# Nanobody substitutions at the helix and loop of DinB

An arginine at the end of a helix stands out in this site on the damage-inducible protein DinB from Paenibacillus. In the starting nanobody, CDR1 and CDR2 gather around it, CDR3 lies against neighbouring helical surface, and the framework reaches the loop that follows.

Target sequence: MELLLKQYDYIRRTREILFSYCEQIKNVEYITEVKQFGQGAIRGTHFHVAECYAFWLGEFGMGRPCGWREEMIADVAAMRRLFTEVDVLVHEFLERYALNIDIPVEGQFKGYKYAATPLWLFTHTVTHEFHHKGQIATMGRMIGYPPPDLDLIMTNGVVEDNL

Starting nanobody: QVQLQESGGGLVQAGGSLRLSCAASGTKGPLGIVGWYRQAPGKERELVASISRDRVTYYADSVKGRFTISRDNAKNTVYLQMNSLKPEDTAVYYCAVALLKRGPTYSISTYWGQGTQVTVSS

A model of the two together, with the target as the first chain:
Amino acid sequence: MELLLKQYDYIRRTREILFSYCEQIKNVEYITEVKQFGQGAIRGTHFHVAECYAFWLGEFGMGRPCGWREEMIADVAAMRRLFTEVDVLVHEFLERYALNIDIPVEGQFKGYKYAATPLWLFTHTVTHEFHHKGQIATMGRMIGYPPPDLDLIMTNGVVEDNL
Amino acid sequence: QVQLQESGGGLVQAGGSLRLSCAASGTKGPLGIVGWYRQAPGKERELVASISRDRVTYYADSVKGRFTISRDNAKNTVYLQMNSLKPEDTAVYYCAVALLKRGPTYSISTYWGQGTQVTVSS
Repeated sequence: MELLLKQYDYIRRTREILFSYCEQIKNVEYITEVKQFGQGAIRGTHFHVAECYAFWLGEFGMGRPCGWREEMIADVAAMRRLFTEVDVLVHEFLERYALNIDIPVEGQFKGYKYAATPLWLFTHTVTHEFHHKGQIATMGRMIGYPPPDLDLIMTNGVVEDNL
Repeated sequence: QVQLQESGGGLVQAGGSLRLSCAASGTKGPLGIVGWYRQAPGKERELVASISRDRVTYYADSVKGRFTISRDNAKNTVYLQMNSLKPEDTAVYYCAVALLKRGPTYSISTYWGQGTQVTVSS
């Protein structure tokens, strides 16, 4: 259990780099479709990261629909606030399953019965975040905002002195 | 400091019943997930039952329909009602509690009781 909390801390450190990058993007461009990419706006992809946590950890894992909607997120500052709610959700999920991380949870996905362990659910959400972080960086580059290195390595040599 | 006090173990004939209790002290907040593990001689410790803060339960297949876990959040106490006991249920039973500690960094700590012997004679 403690290892998963440490891993999530590493995820949050990379997330902060992404937020700082997104704050450099003019808000109109953050919320406007990136036509060259063909999958909507940066905000939409960023919100989809939060949707993955909400569905798999909240609704599926704990029976708690979160009710978050993209149209309620006006800018990057609002997206930061949403991700503080994601942190609460993740911490509650890990507490909820601290004794049974390897025991399957049963639920519904797209109208079908589905079963997954809490470990799988957590792993899915954090790897999904990294997948879409790469897409956000690509969309930002296409619209003239070169992204920084968003790899985990950038969090280890610099942030360690502040812990 | 969190302490767990187990009670209710003992010797019982096959087909009989026991009720285990685990009282937690040294915490101000509600308990997180609470569970009962058991360990028979020569076997690994296994999760028998657990109950979440909002009372969602899990049972091992070997005890489904015979054991019932419950919690009293006002007393910070967890119960395991064990019915239709079999010789295979003979083990040391351990209470376990997980707590989310909120501070500069979030952590989850697991606390264990000392164990209580349950012996089911044929």

Nothing here is measured: the structures and the effects of substitutions all come from computational prediction. Numbering is sequential along each chain and follows no antibody scheme. Each variant is made from, and compared with, the parent, meaning the best design so far.

## 1. I33F/S109T

The predicted effect of I33F/S109T is strongly negative. In the parent, I33 of CDR1 rests against target R96, A98 and L99, while S109 of CDR3 has no consistent partner. The variant cannot be placed reliably on DinB. A phenyl ring may be too large where the helix meets the loop, although the two substitutions are not separated.

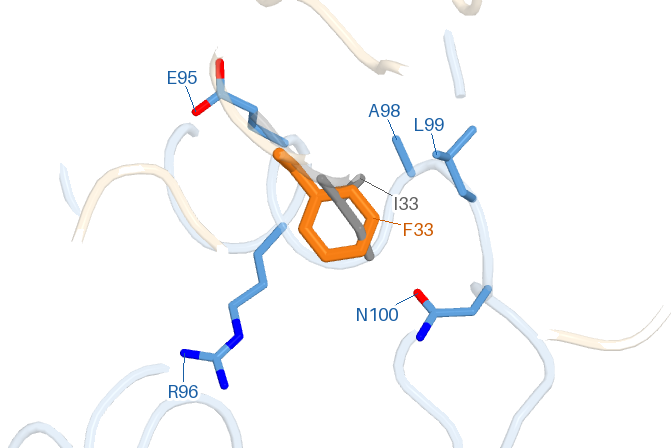
Binder I33F near target R96, A98 and L99, with the old side chain gray, the new one orange and target residues blue. In every panel, a dashed line is a polar contact in that particular model; the discussion ignores those that don't recur across predictions.

## 2. L100D/Y106H/I108F

L100D/Y106H/I108F, all in CDR3, has a neutral predicted effect and is not kept. Binder D100 only grazes target H91 and E95, losing the leucine's packing and backbone hydrogen bond. Binder H106 adds target V88 and a backbone hydrogen bond to H91, while F108 keeps target M1, L5, L94 and E95 and adds A98. The gains and losses may cancel.

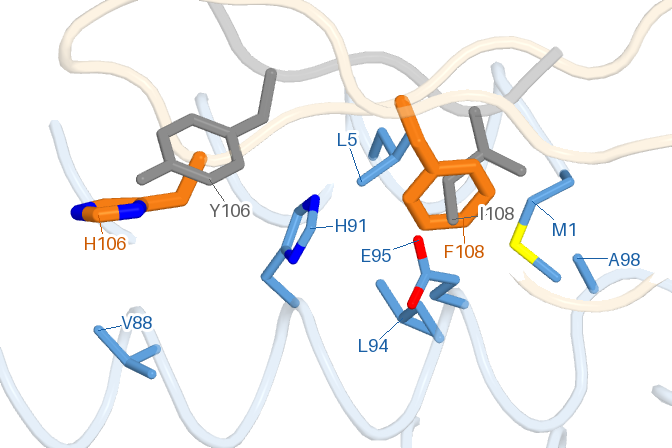
Binder I108F and Y106H with target M1, L5, V88, H91 and L94.

## 3. I33Y/D54Y

For I33Y/D54Y, the predicted effect is sharply negative, and no dependable binding mode emerges. Another aromatic ring replaces the isoleucine beside target R96, while CDR2 gives up the carboxylate that forms salt bridges with target R64 and R96. Crowding, lost charge pairing or both could be responsible.

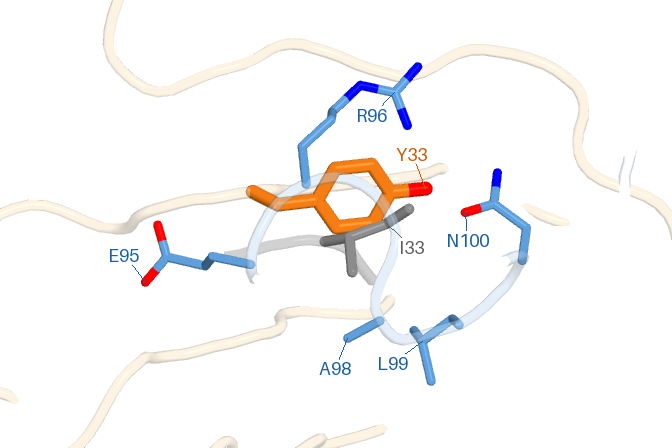
Binder I33Y beside target R96, A98 and L99.

## 4. Y106L/I108R

Y106L/I108R has a large negative predicted effect. The parent's Y106 lies against target H91, and its I108 sits among target M1, L5, L94 and E95. The variant's position is uncertain, but burying a charged arginine in this mostly nonpolar patch would plausibly be costly, as might losing the ring at 106.

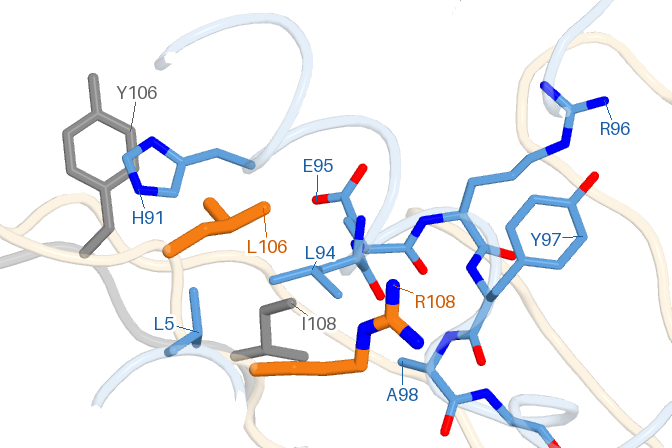
Binder I108R and Y106L, laid onto the parent's pose, near target L5, H91, L94 and E95.

## 5. G32P/S52G/L100H

With G32P/S52G/L100H, the predicted effect is strongly negative and the interface unresolved. Proline restricts the CDR1 backbone where glycine brushes target E95. Glycine at 52 removes a hydroxyl-bearing side chain from a hydrogen-bonding partner of target R96, and histidine replaces the leucine against target H91 and E95. Any of these could contribute.

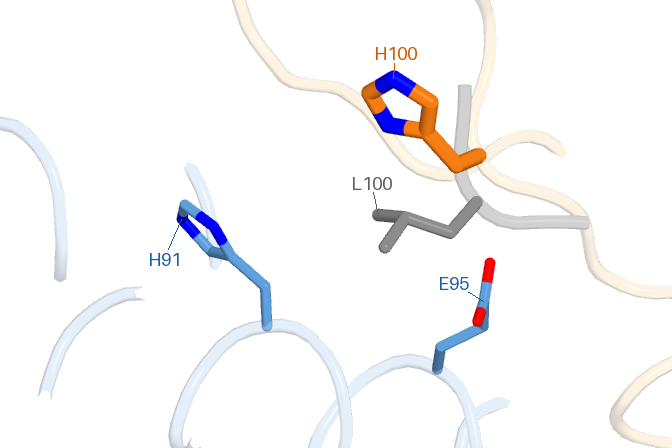
Binder L100H next to target H91 and E95.

## 6. I33F/I108V

The predicted effect of I33F/I108V is heavily negative, with no trustworthy complex. Valine offers less surface to the patch around target L5 and L94. However, phenylalanine at binder 33 is shared with variant 1, which makes crowding near target R96 the simpler inference.

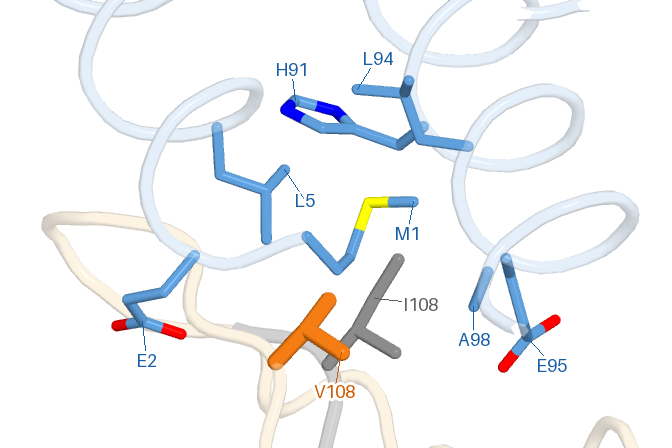
Binder I108V among target M1, L5, L94 and E95.

## 7. S52Q/L100Y

S52Q/L100Y gives a strongly negative predicted effect. Both substitutions enlarge residues already in contact: binder S52 hydrogen-bonds to target R96, and binder L100 leans on target H91 and E95. The larger side chains may not fit, but the variant's placement is too uncertain to say.

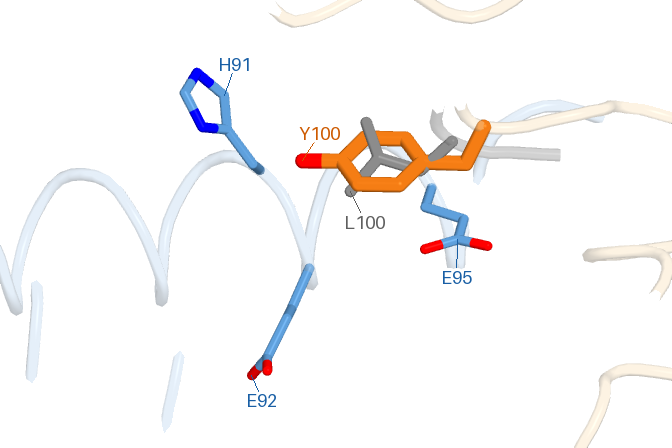
Binder L100Y alongside target H91, E92 and E95.

## 8. G35I/I108Y

For G35I/I108Y, the predicted effect is large and negative, leaving no reliable arrangement. Binder G35, at the end of CDR1, lightly touches target L99, and a branched side chain may lack room there. Position 108 accepts phenylalanine in variant 2, so a ring alone is an unlikely cause, though tyrosine's hydroxyl could be hard to bury.

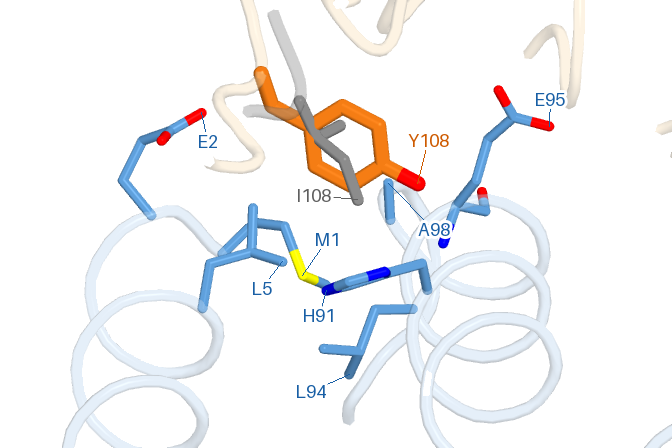
Binder I108Y, overlaid on the parent's pose, with target M1, L5, L94 and E95.

## 9. L100R/S107D

L100R/S107D has a negative predicted effect, though a smaller one than the preceding losses. Arginine replaces the compact hydrophobic contact with target H91 and E95. Aspartate brings a negative charge to where serine skims target E2 and L5, and might repel the glutamate. Without a credible pose, both explanations remain tentative.

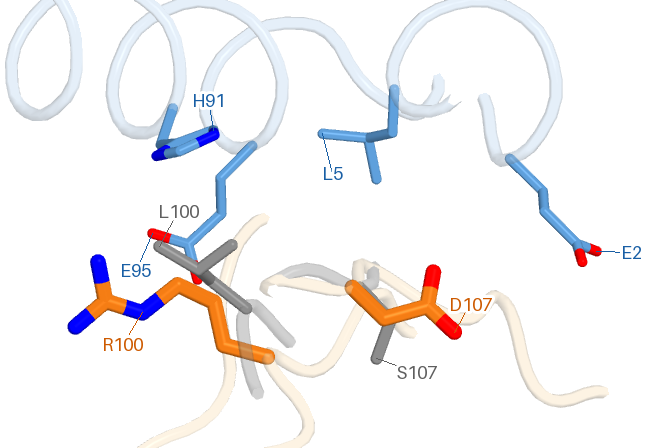
Binder L100R and S107D with target E2, L5, H91 and E95.

## 10. G35L/R53G/S109R

The predicted effect of G35L/R53G/S109R is strongly negative, and the nanobody finds no clear position. Bulk again replaces the glycine near target L99, while R53G removes the CDR2 salt bridge to target E95. Binder S109 has no regular contact to lose, so the other two substitutions are likelier causes.

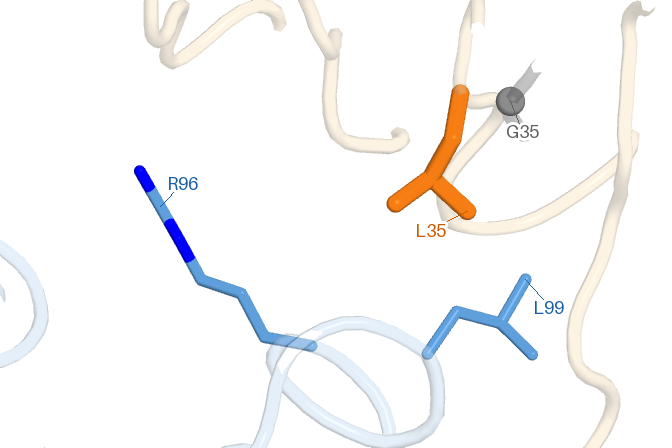
Binder G35L near target R96 and L99.

## 11. G35F/S109K

G35F/S109K produces a steeply negative predicted effect, with no convincing interface. All three larger residues tried at binder 35 accompany large losses. This suggests that the close approach to target L99 needs glycine, although none is tested alone.

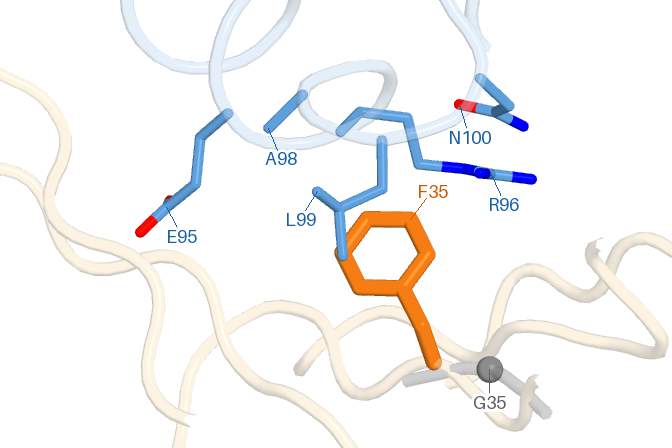
Binder G35F beside target R96, L99 and N100.

## 12. I33S/I108L

For I33S/I108L, the predicted effect is positive, and the variant becomes the parent. Binder S33 hydrogen-bonds to the backbone of target E95 and R96 while still touching L99. A small hydroxyl plausibly suits a helix end, where backbone carbonyls lack their usual partners.

Binder L108 keeps target M1 and L94, a narrower footprint than the isoleucine's. Elsewhere, framework L47 gains contact with target N100, and binder L100 loses its packing and backbone hydrogen bond to target E95. The serine's bonds are an appealing explanation, but the gain belongs to the pair.

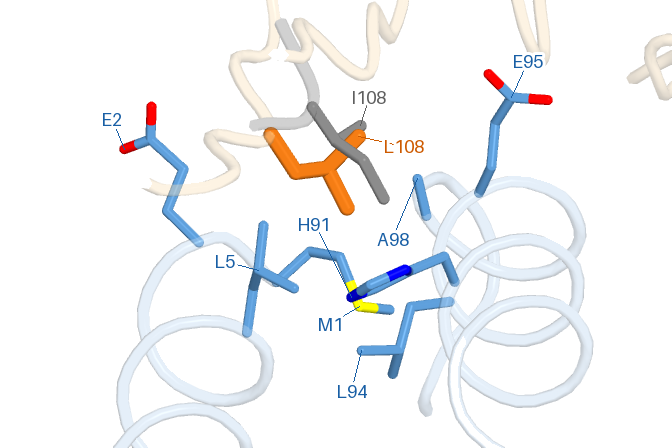
Binder I108L among target M1, L5, L94 and E95.

## 13. V34A/Y106W/T110V

V34A/Y106W/T110V has a positive predicted effect, and all three substitutions carry forward. The parent's Y106 contacts target L5 and H91, whereas W106 covers V88 and H91, perhaps because the broader indole suits that helix face. Binder A34 still only grazes target L99, and V110 lightly touches target M1, A98 and L99. Binder L100 also regains its packing against target E95. The individual contributions are not separated.

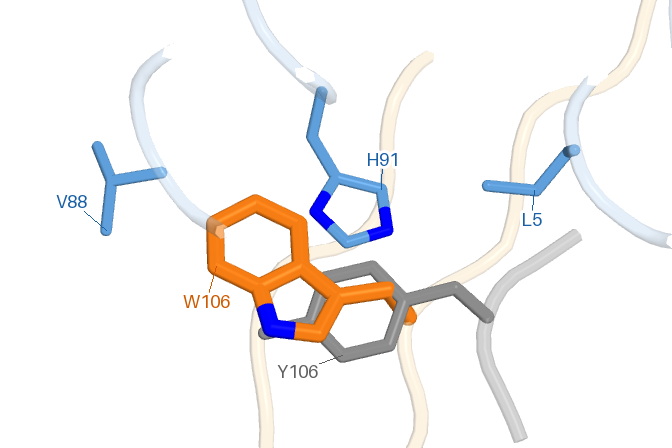
Binder Y106W with target L5, V88 and H91.

## 14. V56S/S107T/S109P

The predicted effect of V56S/S107T/S109P is neutral, so the parent stays. In CDR2, S56 turns a glancing contact with target R96 into a hydrogen bond. Binder T107 and P109 remain peripheral, while L108 gains a backbone hydrogen bond to target E2. The added bonds bring no clear benefit, and the contacts do not explain why.

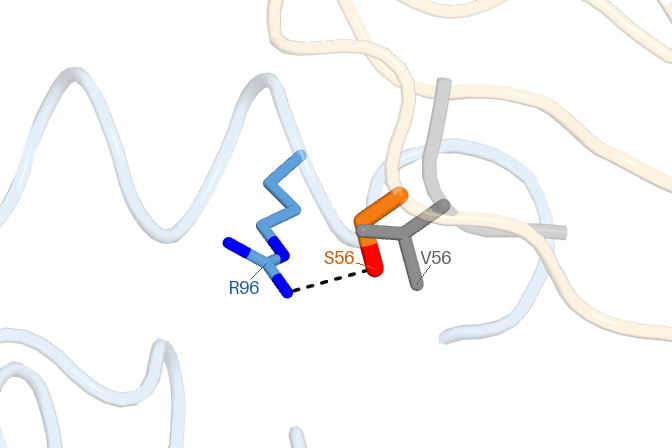
Binder V56S next to target R96.

## 15. G29S/V56T

G29S/V56T leaves the prediction essentially unchanged and is not retained. Position 29 in CDR1 makes no lasting target contact with either residue. Binder T56 hydrogen-bonds to target R96, but an exposed bond of this kind may do little more than replace one with water.

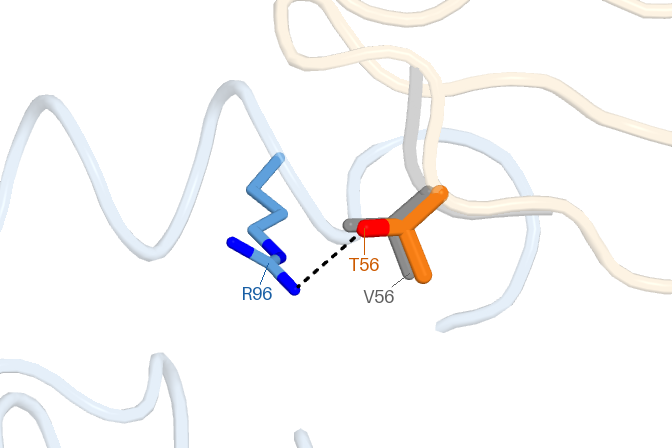
Binder V56T beside target R96.

## 16. W106S/L108P/S109K

With W106S/L108P/S109K, the predicted effect is strongly negative and the complex poorly defined. Serine removes the ring covering target V88 and H91. Proline replaces the leucine that, in this parent, meets target M1, L94 and E95, and it may distort CDR3. Disrupting both hydrophobic contacts probably matters more than placing lysine near target E2.

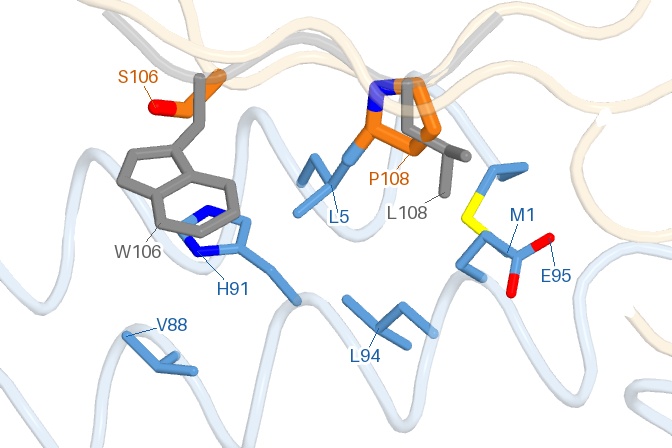
Binder L108P and W106S with target M1, V88, H91, L94 and E95.

## 17. S52T/V56T

S52T/V56T gives a positive predicted effect and becomes the parent. Binder T52 keeps the serine's packing against target R96, and T56 hydrogen-bonds to the same arginine. Binder S33 shifts its packing from target L99 to R96. Since V56T brings no gain in variant 15, the extra methyl at 52, alone or together with T56, may give the arginine a closer fit.

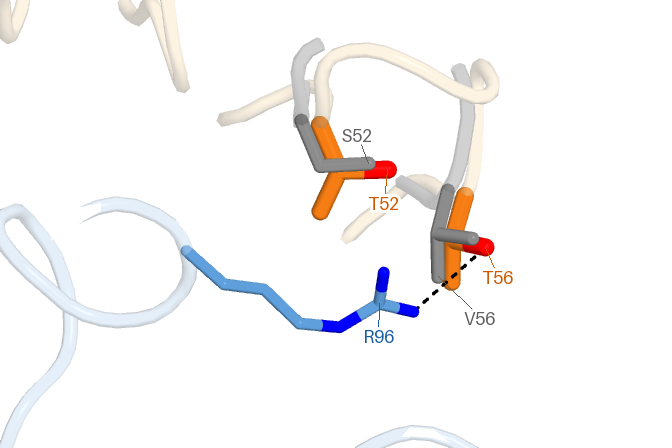
Binder S52T and V56T around target R96.

## 18. T56S/V110I

For T56S/V110I, the predicted effect is neutral, and neither substitution is kept. Binder S56 loses the threonine's hydrogen bond and only brushes target R96. Binder V110 rests on target L99 in this parent, and isoleucine extends that contact to A98. The extra packing may offset the lost bond.

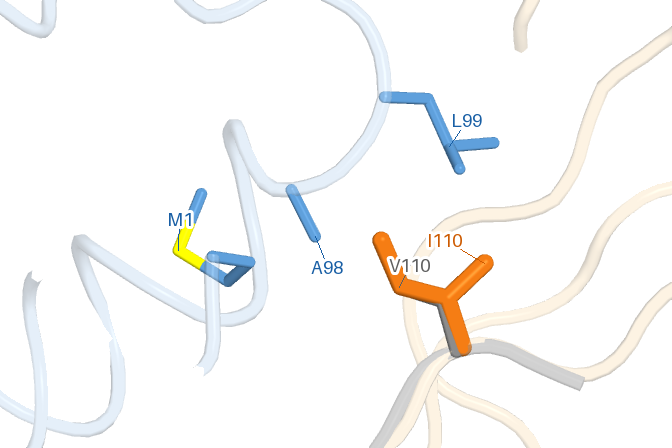
Binder V110I near target M1, A98 and L99.

## The final design and what the site favors

Variant 17 is the best overall, carrying I33S/V34A/S52T/V56T/Y106W/I108L/T110V. Relative to the start, the predicted effect is strongly positive, and the interface is modelled with confidence.

Final nanobody: QVQLQESGGGLVQAGGSLRLSCAASGTKGPLGSAGWYRQAPGKERELVASITRDRTTYYADSVKGRFTISRDNAKNTVYLQMNSLKPEDTAVYYCAVALLKRGPTWSLSVYWGQGTQVTVSS

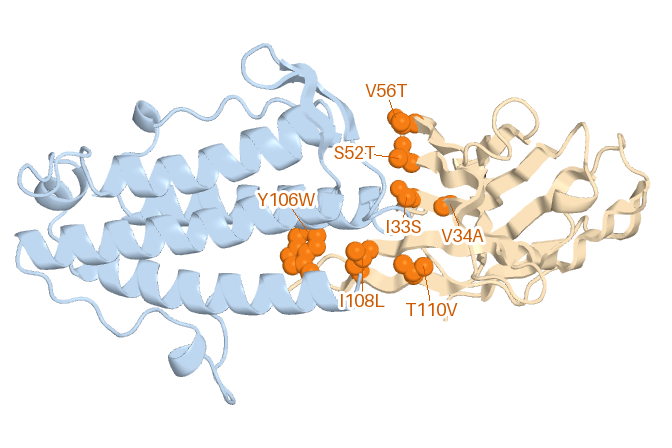
The whole final complex, with DinB pale blue, the nanobody pale orange and side chains that differ from the start as orange spheres.

The predictions favor small polar residues around target R96: binder S33 bonding to its backbone, T52 lying against it, T56 supplying a hydrogen bond and D54 a salt bridge. Nearby, binder R53 and R102 pair with target E95 and E92. Along the following loop, binder Y37 bonds to the backbone of target L99, and binder Y58 rests on target I103.

On the CDR3 side, they favor hydrophobic residues: leucine at 100 against target H91 and E95, an aromatic ring at 106 over V88 and H91, leucine at 108 against M1, L94 and E95, and valine or isoleucine at 110 beside L99.

They disfavor aromatic residues at binder 33, bulk at 35, arginine or proline at 108, and loss of the salt bridges at 53 and 54, though each of these is inferred from combined substitutions. An added hydrogen bond does not always improve the prediction.